A binder for this site on bacterial GDP-mannose pyrophosphatase faces a problem of mixed chemistry: small nonpolar side chains on a helix lie beside aromatic strands, with charged residues among them. Covering such a surface displaces water from oily and charged groups alike.

Target sequence: MKYKSIEKVHQGKFISRYNIEYETVSGRGKTYEMISRNPNITNYDELRGGRVDAVVMILHDESNEQILLSREFRMATGEWVYNFPAGLIDSGEDAASAAERELREETGLKLTRIDEIWFESYSAVGFSNEKNIVIEGKAAGEIKPSDSEMEEIEAYWYTKAEIRALLKVARFAARTQAYCVLWSRE

Starting minibinder: MSAEERRRLVEEVLARADLKESFFSSPEQKERLKEKMRRALLAIDGGDGEAVAFIDEAYRVGEEAGDLEIARELYRRFFKAKHELRRLARR

This is the structural model for those sequences.
């Protein structure tokens, strides 16, 4: 595929929809529909070079025996979904600061140790260029219910055996499902 | 804490668990699930066997009802109860 052009075709309050024109190896045109949080994509470098949108937190308890998951209602699917705690990175904020803030706001927990900051990755490459950074570490404290009307979130600690059982029937975000499958086998 | 104090807290948490009659096909099914929940909460600091037994029974309740959302609601109530028990025990 060879990039040819990009055109914004709709501007929403939070999401912009683009058509990207590509040329196939045989020279035929192909239009690809996608969405982005960036309302100002005008060229190939801006399509590829955008800022990281969100932080994702893969956190264990201090004894490294349990993993923290959120069960949250996701308006895009109409379902409650198990996921890692996550949130958008505010302007002027780095991933570690965003992780501490989001963890506190959603769960009341403290981020007590950062073990690794993963290189950035795409969250949904089939139709978006959204990027995330994963922060892997430890958290502690007392989990408190979120009081946000805009977010229905319940966070708890889960053991490997509990995760293996939940994976049989519970709804998971894809990254969370993949990680939990592998982590719970160890 | 003493075993008696643990049992008292477990019964308090279990009473608040909101195990709705509408989730179950019979009072007997409800009592079986409730007993597995009690055992899992009593064993909260032990191995995971009782927690898994509860999750498996909750799945069966949803399967028999033809509505796996019931199973997911029972999982939610269990993990909420587990959290509450730990919160009360920290006093």
């Amino acid at each position: 595929m060879k990039y040819k052009s990009i055109e914004k075709v709709h501007q929403g309050k939070f999401i912009s929809r683009y058509n990207i024109e590509y040329e196939t190896v045989s020279g035929r045109g192909k239009t690809y529909e996608m969405i982005s949080r960036n309302p100002n994509i005008t060229n190939y470098d801006e399509l590829r070079g955008g800022r990281v949108d969100a932080v994702v937190m893969i956190l264990h308890d201090e004894s490294n025996e349990q993993i923290l998951l959120s069960r949250e209602f996701r308006m895009a699917t109409g379902e409650w979904v198990y996921n890692f705690p996550a949130g958008l990175i505010d302007s002027g904020e780095d991933a570690a600061s965003a992780a501490e803030r989001e963890l506190r706001e959603e769960t009341g927990l403290k981020l007590t140790r950062i073990d690794e900051i993963w290189f950035e990755s795409y969250s949904a490459v089939g139709f978006s260029n959204e990027k995330n950074i994963v922060i892997e570490g430890k958290a502690a404290g007392e989990i408190k219910p979120s009081d946000s009307e805009m977010e229905e979130i319940e966070a708890y600690w889960y053991t490997k055996a509990e995760i293996r059982a939940l994976l049989k029937v519970a709804r998971f975000a894809a990254r969370t499902q993949a990680y939990c499958v592998l982590w719970s086998r160890e | 804490m003493s075993a008696e104090e643990r049992r008292r807290l477990v019964e308090e948490v279990l009473a608040r668990a909101d195990l709705k009659e509408s989730f179950f096909s019979s009072p007997e099914q409800k009592e079986r699930l409730k007993e597995k929940m009690r055992r899992a909460l009593l064993a909260i600091d032990g191995g995971d066997g009782e927690a898994v037994a509860f999750i498996d029974e909750a799945y069966r309740v949803g399967e028999e009802a033809g509505d796996l959302e019931i199973a997911r609601e029972l999982y939610r109530r269990f993990f909420k109860a587990k959290h509450e028990l730990r919160r009360l025990a920290r006093r």

All structures and outcomes here are computed, with nothing measured at the bench. The binder meets the target through its third and fourth helices. Each mutant is made from, and compared with, the best design so far, called the reference.

## Position 59

Q: What does Y59F do in helix 3?

A: It is predicted to be neutral, so Tyr59 stays. Either ring rests against target Val169, suggesting that the hydroxyl adds little here.

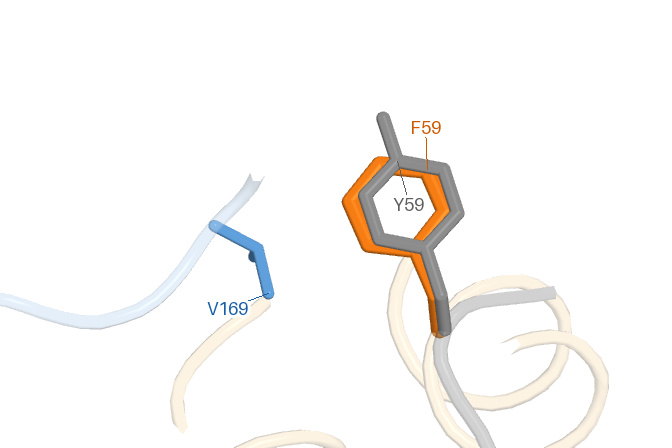
Y59F beside target Val169, with the old side chain gray, the new one orange and the target blue. The close-ups each come from a single predicted structure, whose polar contacts are dashed; the description keeps to bonds found in a majority of the models.

## Position 52

Q: How does V52N, also in helix 3, fare?

A: It comes out far ahead in the prediction and becomes the reference. Val52 sits against target Ala161, which Asn52 only grazes. Binder Asp48 loses its contacts with target Thr159 and Ala161, while binder Tyr59, Arg72 and Tyr75 gain packing against target Lys168, Ala170 and Ala165, respectively. The benefit may reflect a resettled interface, since asparagine itself contributes little contact.

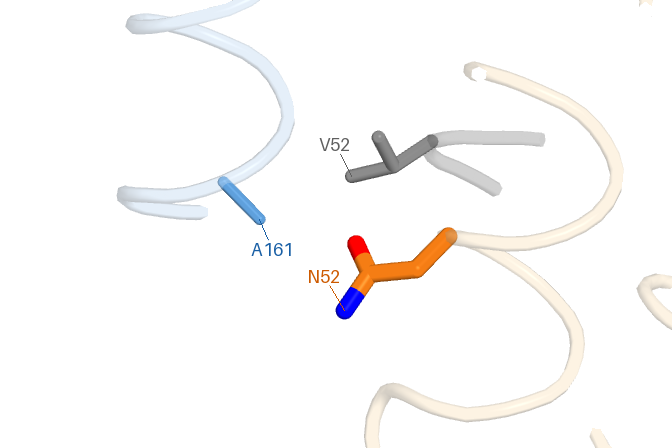
V52N beside target Ala161.

## Positions 55 and 75

Q: What follows from I55L+Y75M, one replacement in each contact helix?

A: The mutant is predicted to bind better, and both replacements carry forward. Leu55 keeps isoleucine's contact with target Ala165 and adds Glu162. Flexible Met75 covers target Ala165 and Val169, as tyrosine does. Binder Asp48, Glu73 and Arg86 regain contacts with target Ala161, Arg71 and Gln66. The fit may be closer, but neither replacement can be credited alone.

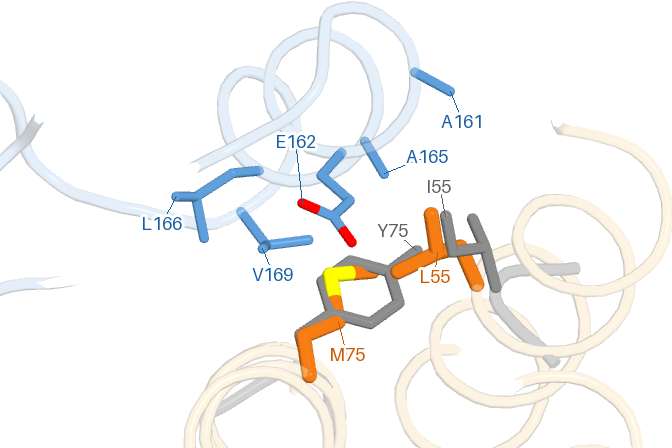
I55L+Y75M with target Glu162, Ala165 and Val169.

## Positions 78 and 82

Q: What happens with F78N+K82L in helix 4?

A: Binding is predicted to be much weaker, and the reference stands. Phe78 only brushes target Glu162, whereas Lys82 forms a salt bridge with it that leucine cannot make. That loss may matter, but the mutant cannot be placed reliably on the target, and the two effects cannot be separated.

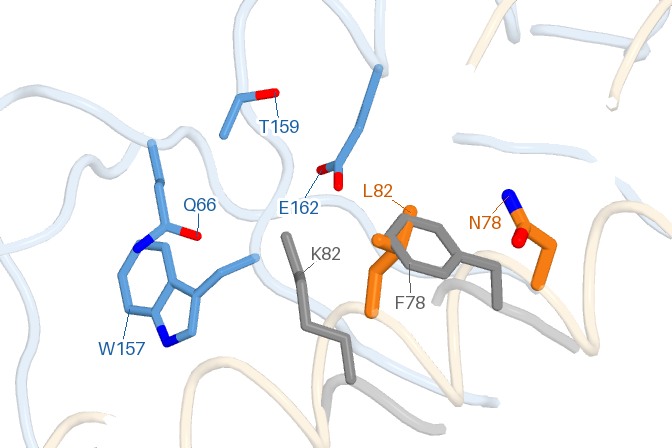
F78N+K82L near target Gln66, Thr159 and Glu162.

## Position 79

Q: How does adding a hydroxyl through F79Y affect the design?

A: It is predicted to be strongly deleterious, so Phe79 stays. This helix 4 ring nestles among target Tyr156, Tyr158, Glu162 and Leu166. Tyrosine adds a hydrogen bond to the Glu162 backbone but loses Leu166, and binder Leu68 leaves target Val169. Accommodating the hydroxyl seems to cost more in packing than the bond repays.

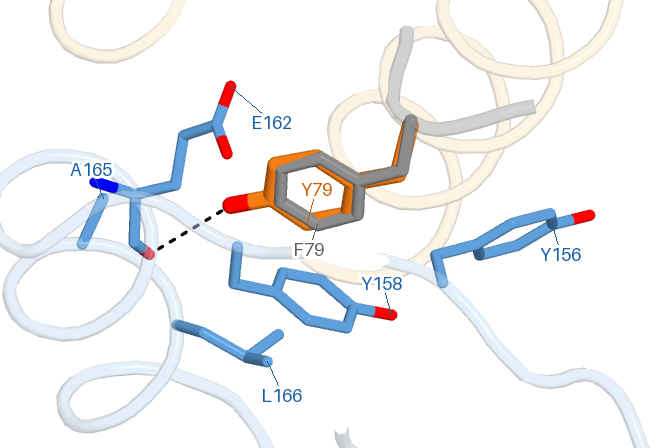
F79Y among target Tyr156, Tyr158, Glu162 and Leu166.

## Positions 48 and 79

Q: Where does D48W+F79K stand?

A: It falls far behind in the prediction and is dropped. In the reference, Asp48 of helix 3 touches target Ala161, and Phe79 occupies its largely nonpolar hollow. The mutant has no dependable bound arrangement. Burying lysine's charge is a plausible cause, although the bulky tryptophan may contribute.

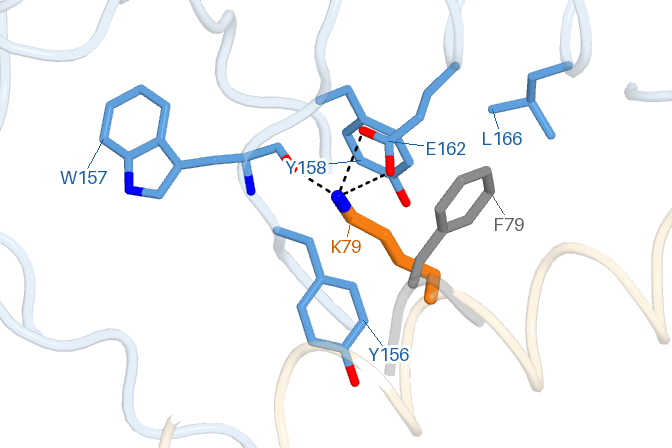
F79K with target Tyr156, Tyr158, Glu162 and Leu166.

## Positions 76 and 80

Q: What do two tryptophans, R76W+K80W, do in helix 4?

A: They are predicted to make binding far worse, and neither is kept. Trp76 lies against target Arg71, Glu154 and Tyr156, trading arginine's salt bridge to Glu154 for a hydrogen bond. Trp80, like lysine, touches target Tyr156. Binder Arg86 and Arg87 lose target Gln66 and Glu142. Added aromatic surface apparently cannot offset these losses.

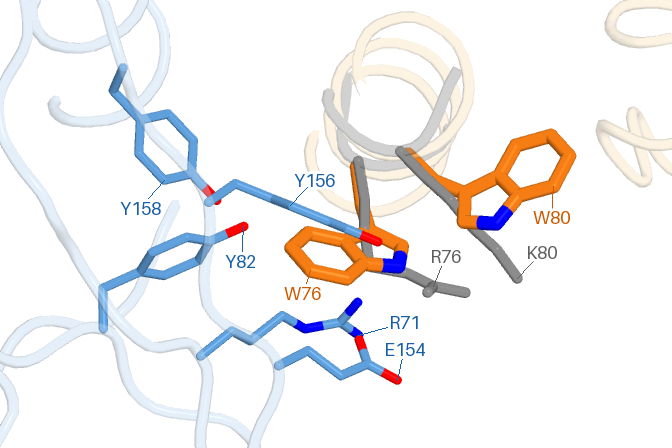
R76W+K80W near target Arg71, Glu154 and Tyr156.

## Serine at 90

Q: What is the effect of R90S, at the end of helix 4?

A: The prediction is essentially unchanged, and Arg90 remains. Arginine only skims target Glu142 in this reference and serine makes no lasting contact, so there seems little to lose.

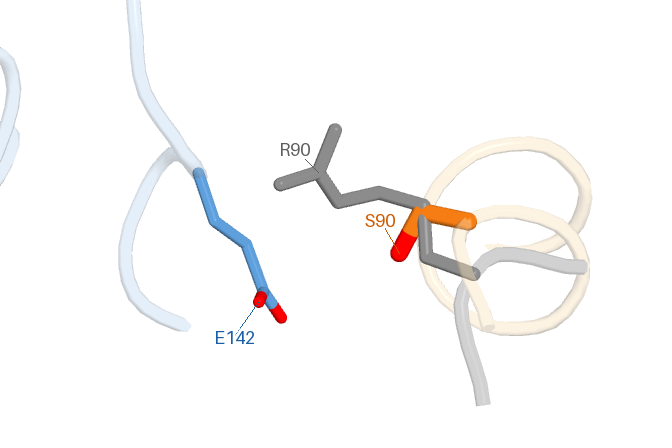
R90S beside target Glu142.

## Position 76

Q: How does R76K, which keeps the positive charge, compare?

A: It is predicted to bind much more weakly, so Arg76 stays. Both side chains lie against the similarly charged target Arg71, but only arginine forms a salt bridge to target Glu154. Binder Glu73, Lys80 and Arg87 also lose their contacts. Lysine appears to keep the repulsion without the compensation that arginine's longer reach provides.

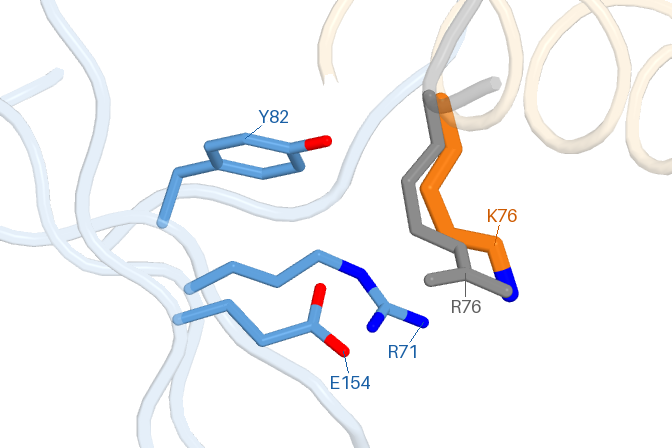
R76K with target Arg71, Tyr82 and Glu154.

## Position 83

Q: What does H83L change in helix 4?

A: The replacement is predicted to be deleterious and is set aside. Leucine touches target Ile143 and Tyr156, just as histidine does, so local contacts do not explain the result. Binder Arg86 loses its hydrogen bond to target Gln66, which may contribute.

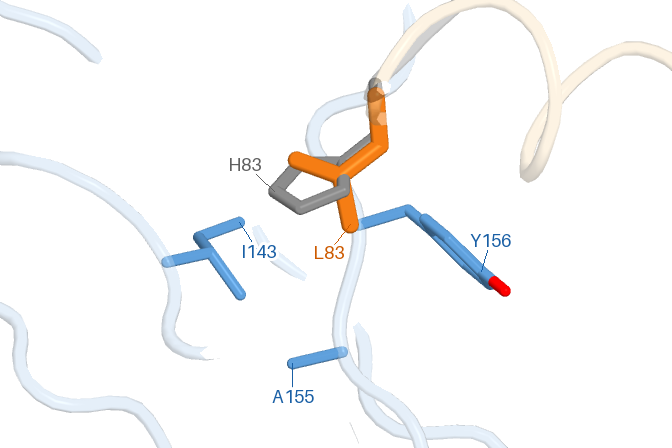
H83L beside target Ile143 and Tyr156.

## Position 55

Q: How does the design respond to L55Q?

A: It comes out far behind in the prediction, and Leu55 is retained. Both residues reach from helix 3 to target Glu162 and Ala165. With the same partners, the likely difference is polarity: glutamine's amide would shed water without gaining a hydrogen bond to the target.

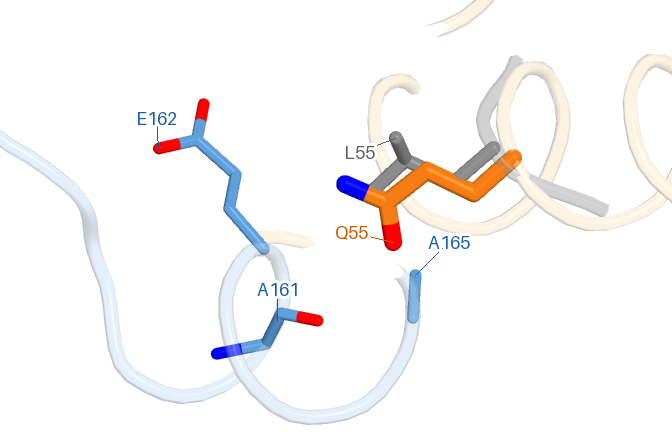
L55Q near target Glu162 and Ala165.

## Glutamate at 72

Q: What comes of reversing a helix 4 charge with R72E?

A: Tighter binding is predicted, making this the new reference. Arg72 touches target Val169 and Ala170 and hydrogen-bonds to the Val169 backbone. Glu72 keeps Ala170, forms a salt bridge with target Arg71 and accepts a hydrogen bond from target Tyr82. Binder Glu73 gives up its own bridge to Arg71, but the new polar pairings seem to outweigh the losses.

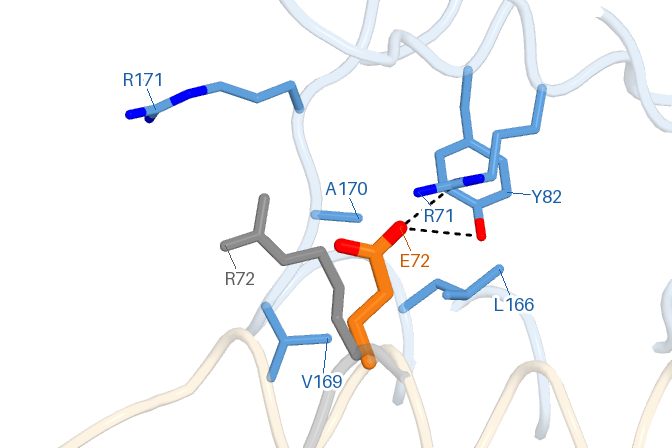
R72E among target Arg71, Tyr82, Val169 and Ala170.

## Aspartate at 72

Q: And if E72D shortens that side chain?

A: The mutant is predicted to bind worse, so Glu72 stays. Aspartate preserves both polar links but no longer touches target Ala170. Glutamate's extra methylene probably improves the fit. New contacts from binder Ala71 to target Val169, and binder Glu73 to target Arg71, do not make up the difference.

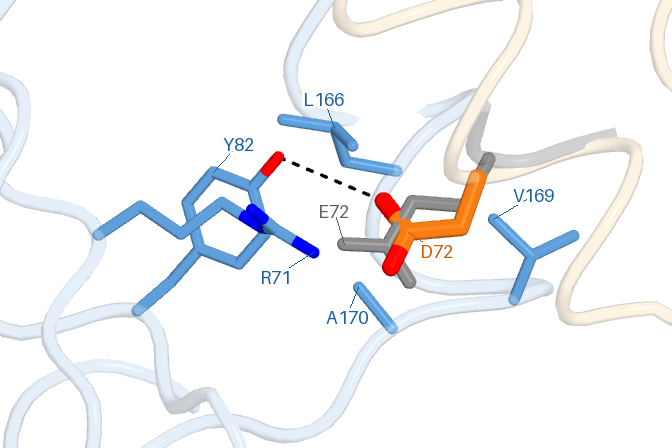
E72D with target Arg71, Tyr82 and Ala170.

## Position 75

Q: What does M75K do in helix 4?

A: It is predicted to be highly deleterious, and Met75 is kept. Methionine covers target Ala165 and Val169, while the mutant yields no trustworthy complex. This nonpolar patch, which accommodates tyrosine or methionine, presumably offers nothing to stabilize a buried charge.

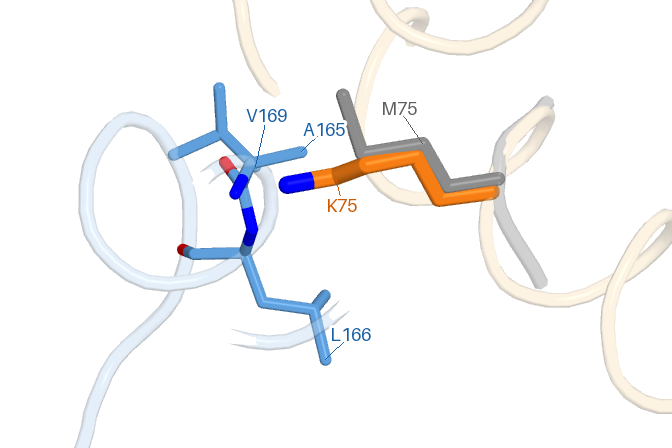
M75K overlaid on the reference's pose, beside target Ala165, Leu166 and Val169.

## Lysine at 90

Q: How does R90K fare?

A: It comes out about level in the prediction, leaving the reference in place. Arg90 now forms a salt bridge with target Glu142, whereas lysine finds no steady partner. Binder His83 also loses a hydrogen bond to the backbone of target Ile143, apparently at little cost.

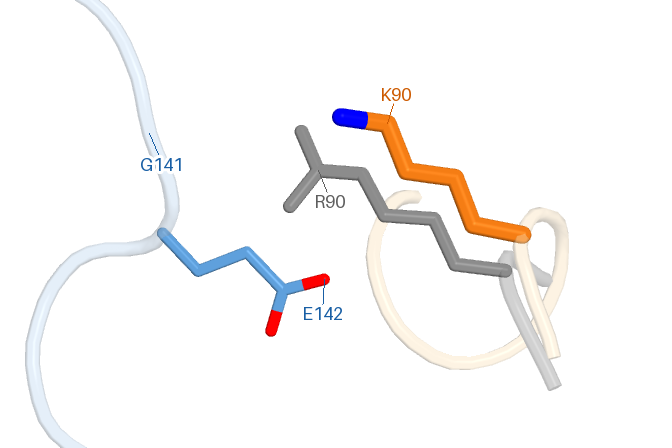
R90K near target Gly141 and Glu142.

## Histidine at 90

Q: What about R90H?

A: This is predicted to be neutral and is not adopted. Histidine gives up the bridge to target Glu142 and forms nothing lasting instead. At the binder's tip, water may compete well enough to make that ion pair worth little.

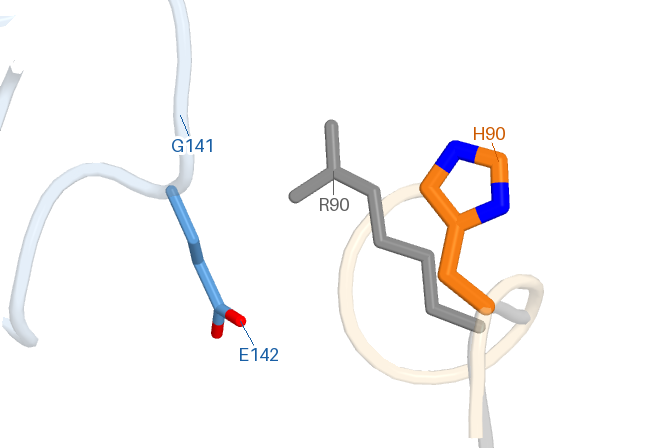
R90H near target Gly141 and Glu142.

## Positions 71 and 72

Q: What results from A71F+E72L in helix 4?

A: Far weaker binding is predicted, and the pair is dropped. Phe71 and Leu72 both settle on target Val169, which binder Ala71 hardly reaches. Glu72's links to target Arg71, Tyr82 and Ala170 vanish. Binder Tyr59 and Asp48 lose their contacts, although Leu55 gains target Ala161. Lost polar pairing and crowding around Val169 could both contribute.

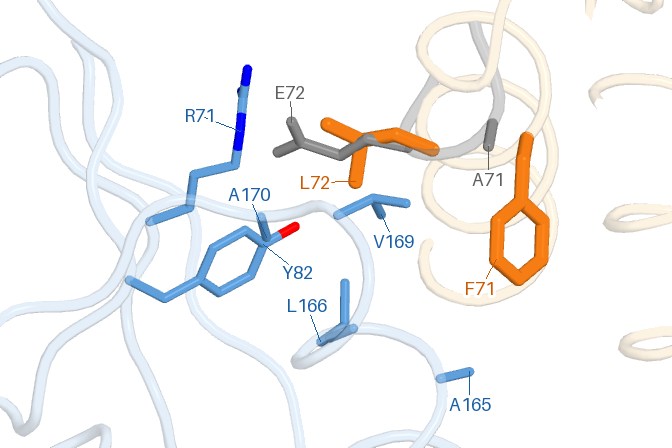
A71F+E72L with target Arg71, Tyr82, Val169 and Ala170.

## What this target wants

The best design carries V52N+I55L+R72E+Y75M and is predicted to bind far better than the start, with a confidently modelled interface.

Final sequence: MSAEERRRLVEEVLARADLKESFFSSPEQKERLKEKMRRALLAIDGGDGEANAFLDEAYRVGEEAGDLEIAEELMRRFFKAKHELRRLARR

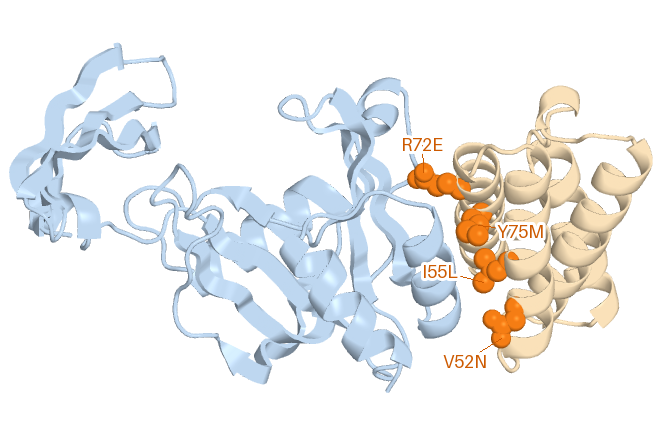
The final complex, with the target pale blue, the binder pale orange and side chains that differ from the start as orange spheres.

The predictions favor a nonpolar center: binder Phe79 against target Tyr156, Tyr158 and Leu166, with binder Leu55 and Met75 over the target helix around Ala165. Beside it, they favor charges with the right reach, namely binder Glu72 for target Arg71 and Tyr82, and binder Arg76 for target Glu154. Elsewhere on the binder, asparagine is preferred to valine at 52 and histidine to leucine at 83. Binder Lys82's bridge to target Glu162 may be worth keeping, though no mutant isolates it. The binder's position 90 and Tyr59 hydroxyl appear to matter little.

The predictions disfavor adding polar or charged groups to that center, shortening the side chains at 72 and 76, and exchanging those charges for hydrophobic bulk, at least in the combinations tried.